# Designing a nanobody against a DUF1440 protein

The target is a DUF1440 domain-containing protein from Thermoleophilia, possibly a single domain of it.

Target sequence: MKALTNGALAGLIGTAAMTAAQAAEMRVTGRPPSTVPGQVASKLLGLKPGDDEALSRISLGMHWTHGMTQGAVRALVGRSGLRGAAAAAAHFALMWSSDVMLYKALGISPWPWHWSVEELAPDIGHKGLYAVVTSAAYDRLS

Starting nanobody, numbered sequentially along the chain: QVQLVESGGGLVQAEGSLRLSCLVSGDIYYGSELGWYRQAPGKQREFVARIVAGVPPKYADSVRGRFTISKDNSKKTLYLQMGSLQPEDTAVYYCRLRGQVSYWGQGTQVTVSS

Predicted structure:
């Protein structure tokens, strides 16, 4: 229980870092915020948002919920004895692969070998930053 | 799983108007960034306008004030109202849906004669 609580807290910290990086990237690129988290949540929960504002709110909630959940997953990675960079790498691989499998299964995207570099690189970069910060935070809380 | 079908293109006189439509079929209409791009002969595809929830619509400088992007969520249809058309607006116009990846329509030709 304490490990999962520390994991969720670490995930919040990692999510905050990723959100800040996304905001900085969007300021430079002019890209609007992603609503992929809301699409995922809607398909998993059978929600039918009636307008874009509803989906945007679902996306915000899912963004943070996913980050907390993946923080708990990082805590479970720690049960194998992994720490530091090895744990961060293992967690990233597990998180990223499960996300892309879910996107494909839900019909949100094709497999990542069909993605362009402009689609793939930010996904890996932001989720990579999340994994590094979450793992560092978890190691310090534990 | 997503298809985009543009319509409404055609031949129009300079200073005229056209409205393009893009019907989106598939499961990921809501929450996606929707946009219009165009490609004139011999040129690269260029941004025209985009709409997404939570931000104001964005327009290329060359069309600002003349074009209006909108959508009707009940019809899952994206629109581009084009006014004060000039021969330089002649291009194939493409609808784009951007989620995790981008999906493109086949395009509709707009030709503006002088």
């Amino acid at each position: 229980m304490k490990a999962l609580t520390n994991g969720a807290l670490a995930g919040l910290i990692g999510t905050a870092a990723m959100t800040a990086a996304q905001a900085a990237e969007m300021r430079v690129t002019g890209r609007p915020p992603s609503t992929v988290p809301g699409q995922v949540a809607s398909k998993l929960l059978g929600l039918k948002p009636g307008d874009d504002e509803a989906l945007s709110r679902i996306s915000l909630g899912m963004h943070w919920t996913h980050g907390m959940t993946q923080g708990a997953v990082r805590a479970l990675v720690g049960r194998s004895g992994l720490r530091g960079a090895a744990a961060a790498a293992a967690h990233f691989a597990l998180m990223w692969s499960s996300d892309v499998m879910l996107y494909k299964a839900l019909g949100i995207s094709p497999w990542p070998w069909h993605w362009s570099v402009e689609e793939l690189a930010p996904d890996i970069g932001h989720k990579g930053l999340y994994a590094v910060v979450t793992s560092a935070a978890y190691d310090r809380l534990s | 799983q997503v298809q985009l079908v543009e319509s409404g293109g055609g031949l129009v006189q300079a200073e005229g108007s056209l409205r393009l439509s893009c019907l989106v079929s598939g499961d990921i209409y809501y929450g996606s960034e929707l946009g219009w791009y165009r490609q004139a002969p011999g040129k690269q595809r260029e941004f025209v306008a985009r709409i997404v929830a939570g931000v104001p619509p964005k327009y290329a400088d060359s069309v600002r004030g003349r074009f209006t992007i909108s959508k009707d969520n009940s019809k899952k249809t994206l629109y581009l109202q084009m006014g004060s058309l000039q021969p330089e607006d002649t291009a194939v116009y493409y609808c784009r849906l951007r989620g995790q990846v981008s999906y493109w329509g086949q395009g509709t030709q707009v030709t503006v004669s002088s």

All structures and outcomes here are computed predictions, not experimental measurements.

## Step 1: V52F

For the V52F variant, binding probably stays about the same. In the binder's CDR2, Val52 rests against the target's Pro32, and the larger Phe reaches Pro33 as well. Aromatic rings suit proline surfaces, but the binder's Ser32 loses its hydrogen bond to the target's Gln39, perhaps offsetting the gain. The starting design remains the reference, the best design so far.

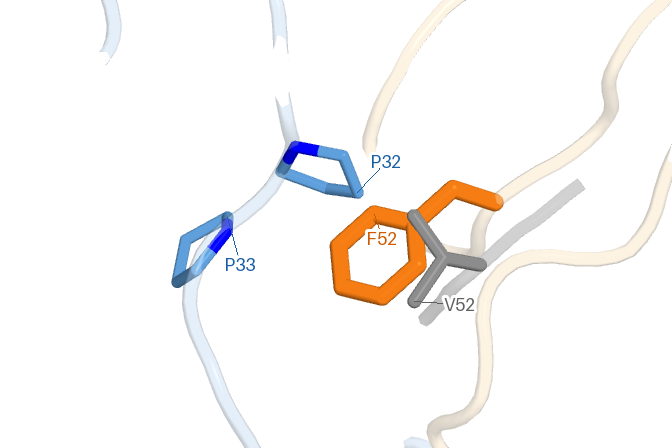
V52F beside the target's Pro32 and Pro33, with the old side chain gray, the new one orange and target residues blue. The close-ups each come from a single predicted structure, whose polar contacts are dashed; some don't hold up in repeat predictions, and the text doesn't count them.

## Step 2: D27Q and V101F

Relative to the reference, D27Q with V101F is predicted to reduce binding sharply. Asp27 in CDR1 forms a salt bridge with the target's Lys43, while Val101 in CDR3 lies against its Pro110, Trp115 and Glu119. The variant has no reliable placement on the target. Lost charge or added bulk could be responsible, and neither edit is kept.

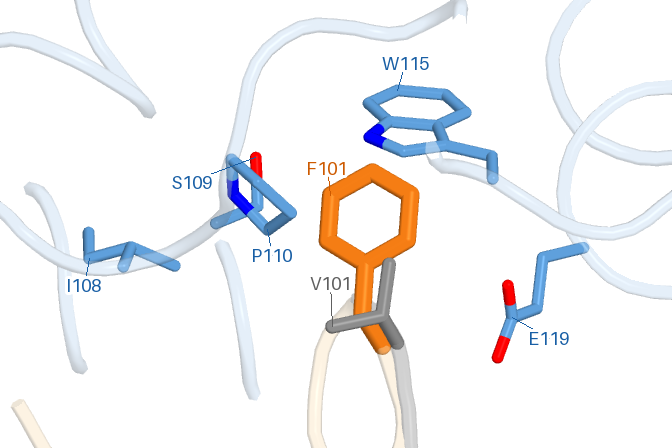
V101F, laid onto the earlier design's pose, near the target's Pro110, Trp115 and Glu119.

## Step 3: I28L and Q100K

The I28L and Q100K edits enhance predicted affinity. In CDR1, Ile28 only grazes the target, whereas Leu settles against its Ile108. In CDR3, Gln100 touches the target's Tyr103, Ser109 and Trp115. Lys gives up Tyr103 but adds a backbone hydrogen bond with Ser116 and salt bridges to Glu119 and Asp123.

Elsewhere in the binder, Arg98 also pairs with Glu119, while Ser32 and Val101 lose contacts. Both hydrophobic fit and charge pairing may contribute. This variant becomes the reference.

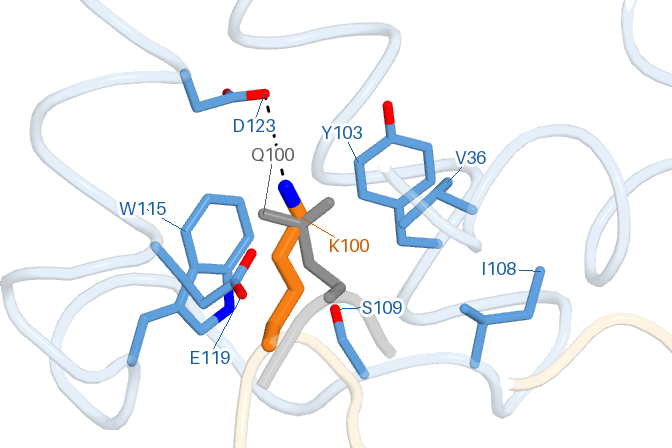
Q100K among the target's Tyr103, Ser109, Trp115, Glu119 and Asp123.

## Step 4: L28I and K58I

With L28I and K58I, binding probably deteriorates. Returning the binder's position 28 to Ile leaves only glancing contact with the target's Ile108 and Gln39. Lys58 in CDR2 just brushes the target's Gly30, and Ile there makes no lasting contact. Leucine's shape may fit better at 28, though K58I could also be costly. The reference stands.

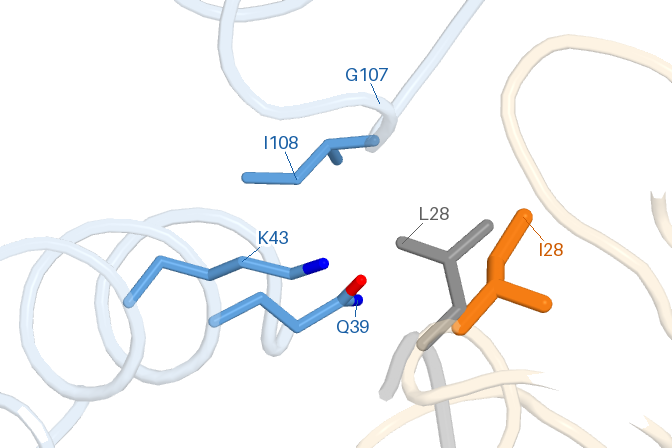
L28I near the target's Gln39, Lys43, Gly107 and Ile108.

## Step 5: V52F and R98Y

What V52F and R98Y do to predicted binding is reduce it. Phe52 again covers the target's Pro32 and Pro33, where this reference's Val only skims Thr35. Arg98 in CDR3 sits near the target's like-charged Arg31 but pairs with Glu119, whereas Tyr finds no stable partner.

The binder's Val55 and Asn73 also lose contact with the target's Pro33 and Asp52, respectively. Since V52F was neutral earlier, the lost salt bridge is a plausible cause. Both edits are dropped.

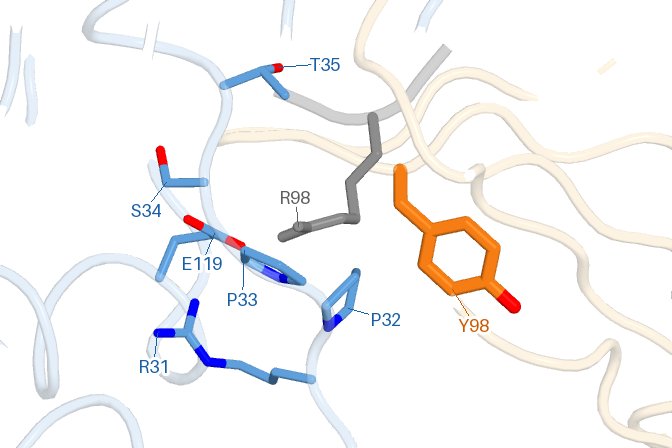
R98Y with the target's Arg31, Pro32 and Glu119.

## Step 6: S32E

The S32E edit lowers predicted affinity. Ser32 in CDR1 lies at the edge of contact with the target's Thr35 and Gln39, and Glu makes a hydrogen bond to Gln39. That new bond does not explain the decline, although shedding water from a charged group may cost more than the bond repays. Ser32 stays.

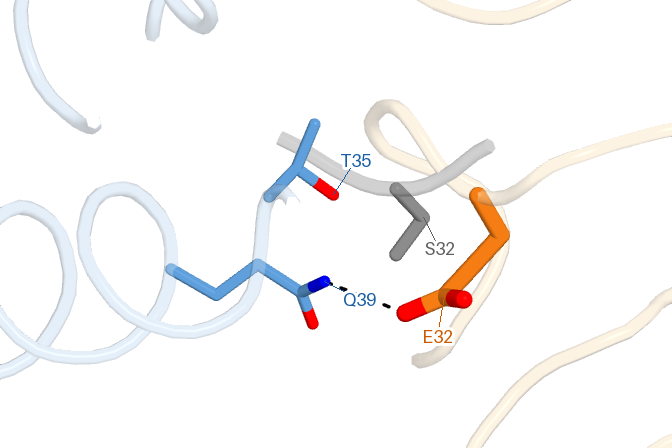
S32E beside the target's Thr35 and Gln39.

## Step 7: K100A

For the K100A variant, binding probably deteriorates severely. The binder's Lys100 lies along the target's Ser109 and Trp115 and reaches the acidic Glu119 and Asp123. With Ala, no dependable binding arrangement emerges. Because uncharged Gln also supports an interface here, the missing length probably matters beyond the missing charge. The reference is unchanged.

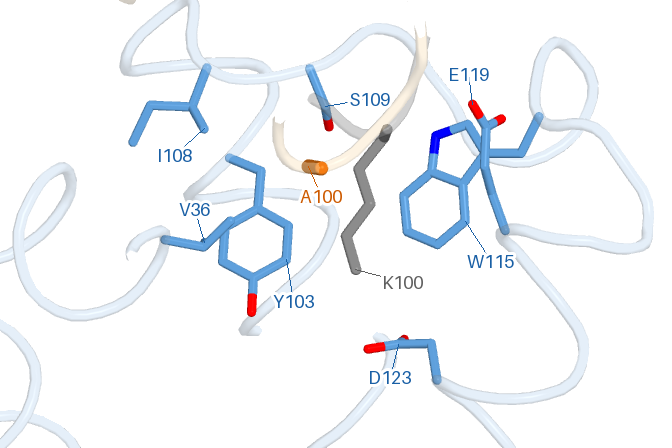
K100A among the target's Ser109, Trp115, Glu119 and Asp123.

## Step 8: D27S and A53D

The predicted effect of D27S with A53D is to weaken binding greatly. In this reference, the binder's Asp27 only brushes the target's Lys43, while Ala53 in CDR2 sits against the target's Asp52. The variant cannot be placed reliably. Setting one carboxylate beside another may cause repulsion, but D27S cannot be excluded as a cause. Neither edit is kept.

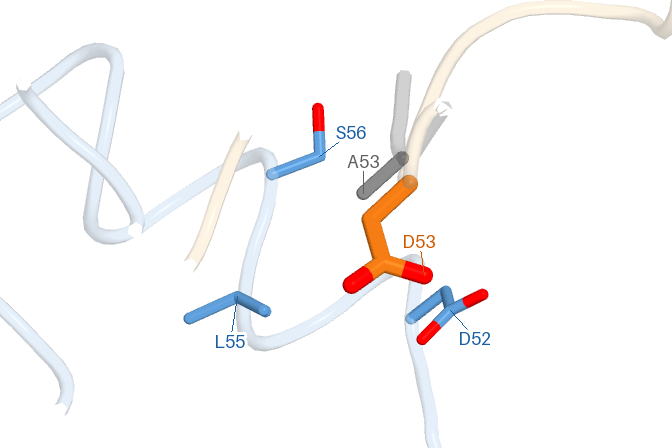
A53D, laid onto the earlier design's pose, near the target's Asp52, Leu55 and Ser56.

## Step 9: D27N, Y30E and A53G

The D27N, Y30E and A53G edits greatly reduce predicted affinity. Tyr30 in CDR1 lies against the target's Lys48 and Pro49, with a backbone hydrogen bond to Ser42. The edits remove that ring, the charge near the target's Lys43 and the methyl group against its Asp52. The variant's placement is uncertain, and any of these losses might matter. The reference holds.

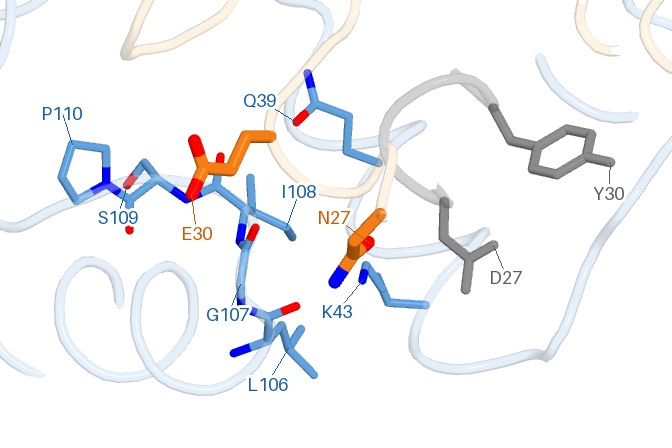
Y30E and D27N, laid onto the earlier design's pose, with the target's Gln39, Lys43 and Ile108.

## Step 10: V52I

With V52I, binding probably worsens. The binder's Val52 scarcely meets the target's Thr35. Ile reaches the target's Pro32, but the binder's Glu33 loses contact with that same proline. Ile may be displacing a useful neighbor, a loss not seen with Phe. Val52 is retained.

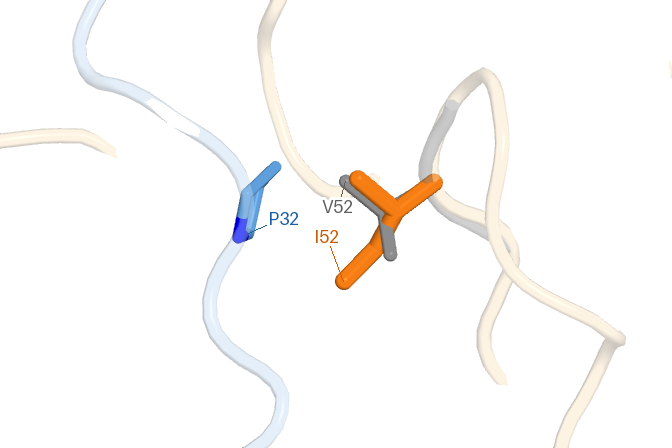
V52I beside the target's Pro32, with the old binder laid onto the new pose.

## Step 11: Y30W, V52F and K100Q

What Y30W, V52F and K100Q do to predicted binding is improve it. The binder shifts on the target. Trp30 leaves the target's Ser42 and Lys48, lies against Pro49 and Gly50, donates a hydrogen bond to the Pro49 backbone and bonds through its own backbone to Gln39. Phe52 spreads across Pro32, Pro33 and Thr35, far beyond valine's reach. Gln100 regains the target's Tyr103, giving up lysine's salt bridges and the Ser116 bond.

The binder's Gly31 gains a backbone hydrogen bond to the target's Asp52. Arg98 trades the target's Glu119 for contact with Arg31, and Val101 regains Trp115, while Val55 and Asn73 lose contacts. Broader aromatic contact may outweigh the lost charge pairs, but no edit can be credited alone. All three enter the reference.

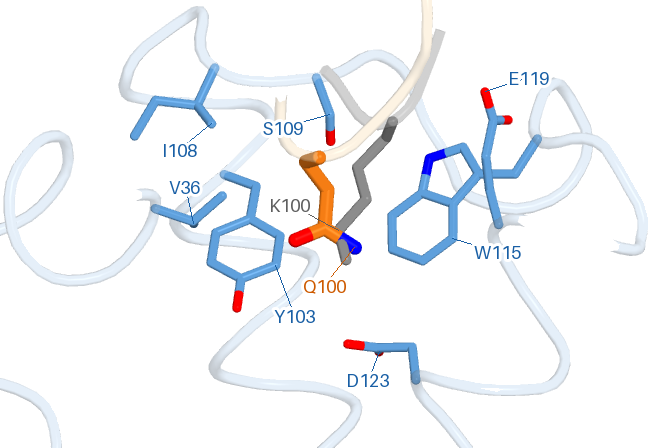
K100Q among the target's Tyr103, Ser109, Trp115, Glu119 and Asp123.

## Step 12: L28Q and E33D

The L28Q and E33D edits are together about neutral for predicted affinity. The binder's Leu28 rests on the target's Ile108, whereas Gln lies against Gln39 and hydrogen bonds to the Gly107 backbone. In CDR1, Asp33 touches the target's Pro32 just as Glu does, and Trp30 loses its backbone bond to Gln39. Gains and losses appear to balance, so the reference stays.

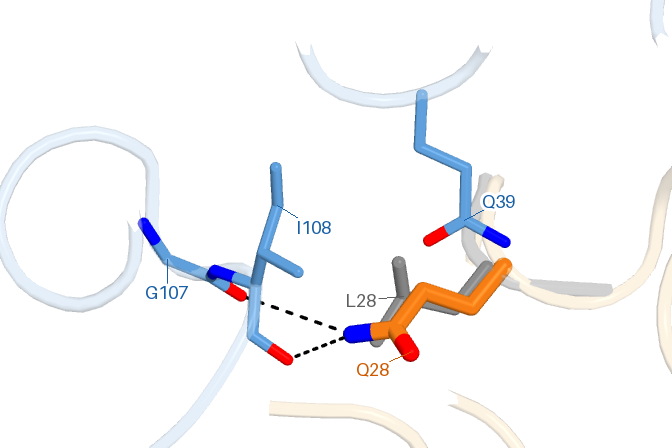
L28Q near the target's Gln39, Gly107 and Ile108.

## Step 13: E33D

For the E33D variant, binding probably improves. The shorter acid keeps its contact with the target's Pro32, and the gains appear elsewhere in CDR1. Asp27 forms a salt bridge with the target's Lys43, and Trp30 reaches its Asp52 and Leu55. Shortening the side chain may let the loop settle more closely. The comparison also suggests that L28Q canceled this benefit in step 12. E33D joins the reference.

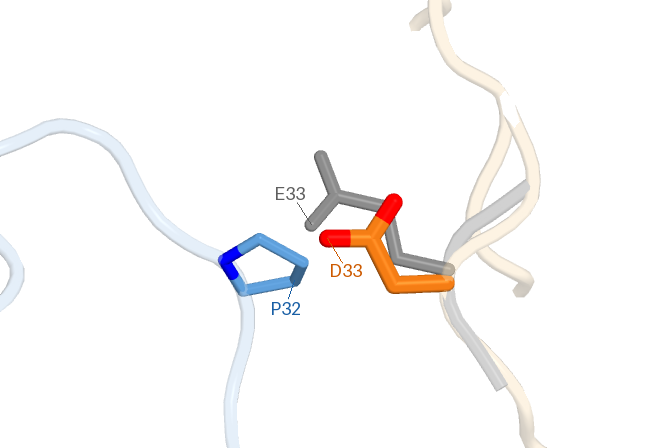
E33D beside the target's Pro32.

## Step 14: G99L and V101Y

Relative to the reference, G99L with V101Y is predicted to strengthen binding. Gly99 in CDR3 hardly reaches the target's Val36, but Leu fills the space against Val36, Gln39 and Ile108, a largely hydrophobic patch. Tyr101 keeps valine's contacts with the target's Ser109, Pro110 and Trp115, and exchanges Glu119 for His114.

The binder's Gln100 now hydrogen bonds to the backbone of the target's Glu119, and Ser102 gains a bond to that residue too. Both larger side chains plausibly help by covering more surface, and both enter the reference.

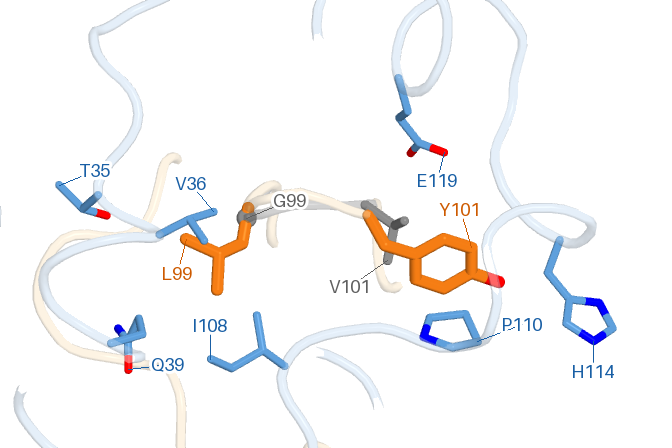
V101Y and G99L with the target's Val36, Gln39, Ile108, Pro110 and His114.

## Step 15: G31P and Y101T

The G31P and Y101T edits sharply reduce predicted affinity. Gly31 in CDR1 makes backbone hydrogen bonds to the target's Thr35 and Asp52. Pro, which is rigid and lacks a backbone NH, makes no lasting contact. Thr101 keeps the target's Pro110 and hydrogen bonds to Glu119, but loses Ser109, His114 and Trp115.

The binder's Leu99 and Gln100 also lose contacts, and new ones from Asp27, Tyr29 and Trp30 evidently do not compensate. Either edit could drive the decline, and both are discarded.

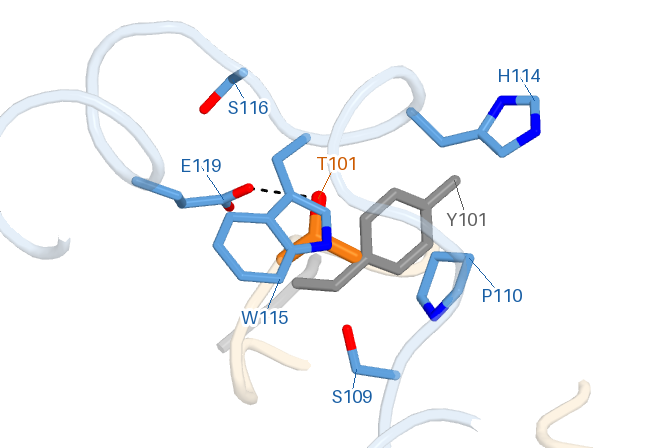
Y101T near the target's Ser109, Pro110, His114, Trp115 and Glu119.

## The resulting design

The best design overall comes from step 14 and carries I28L, Y30W, E33D, V52F, G99L and V101Y. It is predicted to bind far better than the start, with a confidently modeled interface.

Final sequence: QVQLVESGGGLVQAEGSLRLSCLVSGDLYWGSDLGWYRQAPGKQREFVARIFAGVPPKYADSVRGRFTISKDNSKKTLYLQMGSLQPEDTAVYYCRLRLQYSYWGQGTQVTVSS

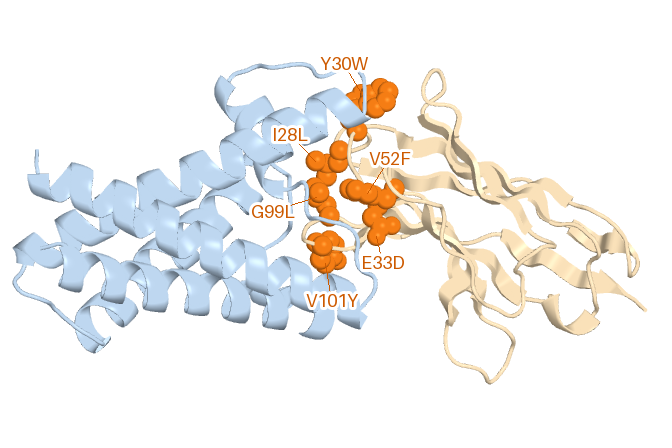
The final complex, with the target pale blue, the binder pale orange and side chains that differ from the start as orange spheres.

## What this target wants

In the binder's CDR3, the predictions favor hydrophobic Leu99 against the target's Val36 and Ile108, a long polar side chain at 100 beside Trp115, and Tyr101 against Pro110 and His114. Gln and Lys both serve at 100, so salt bridges there seem optional.

In CDR1, they favor Asp27 opposite the target's Lys43, Leu28 against Ile108, a large aromatic at 30 along the stretch from Pro49 to Leu55, Gly31 for backbone bonding and the short Asp33. In CDR2, they favor Phe52 over the target's prolines and small Ala53 beside its Asp52, which also pairs with the binder's framework Lys71. Many of these preferences rest on combined edits.

The clearest edits to avoid, each predicted to weaken binding on its own, are K100A, S32E and V52I. With less certainty, the predictions also discourage replacing the binder's Asp27 or Arg98, placing an acid at 30 or 53, putting Pro at 31, and shrinking Tyr101.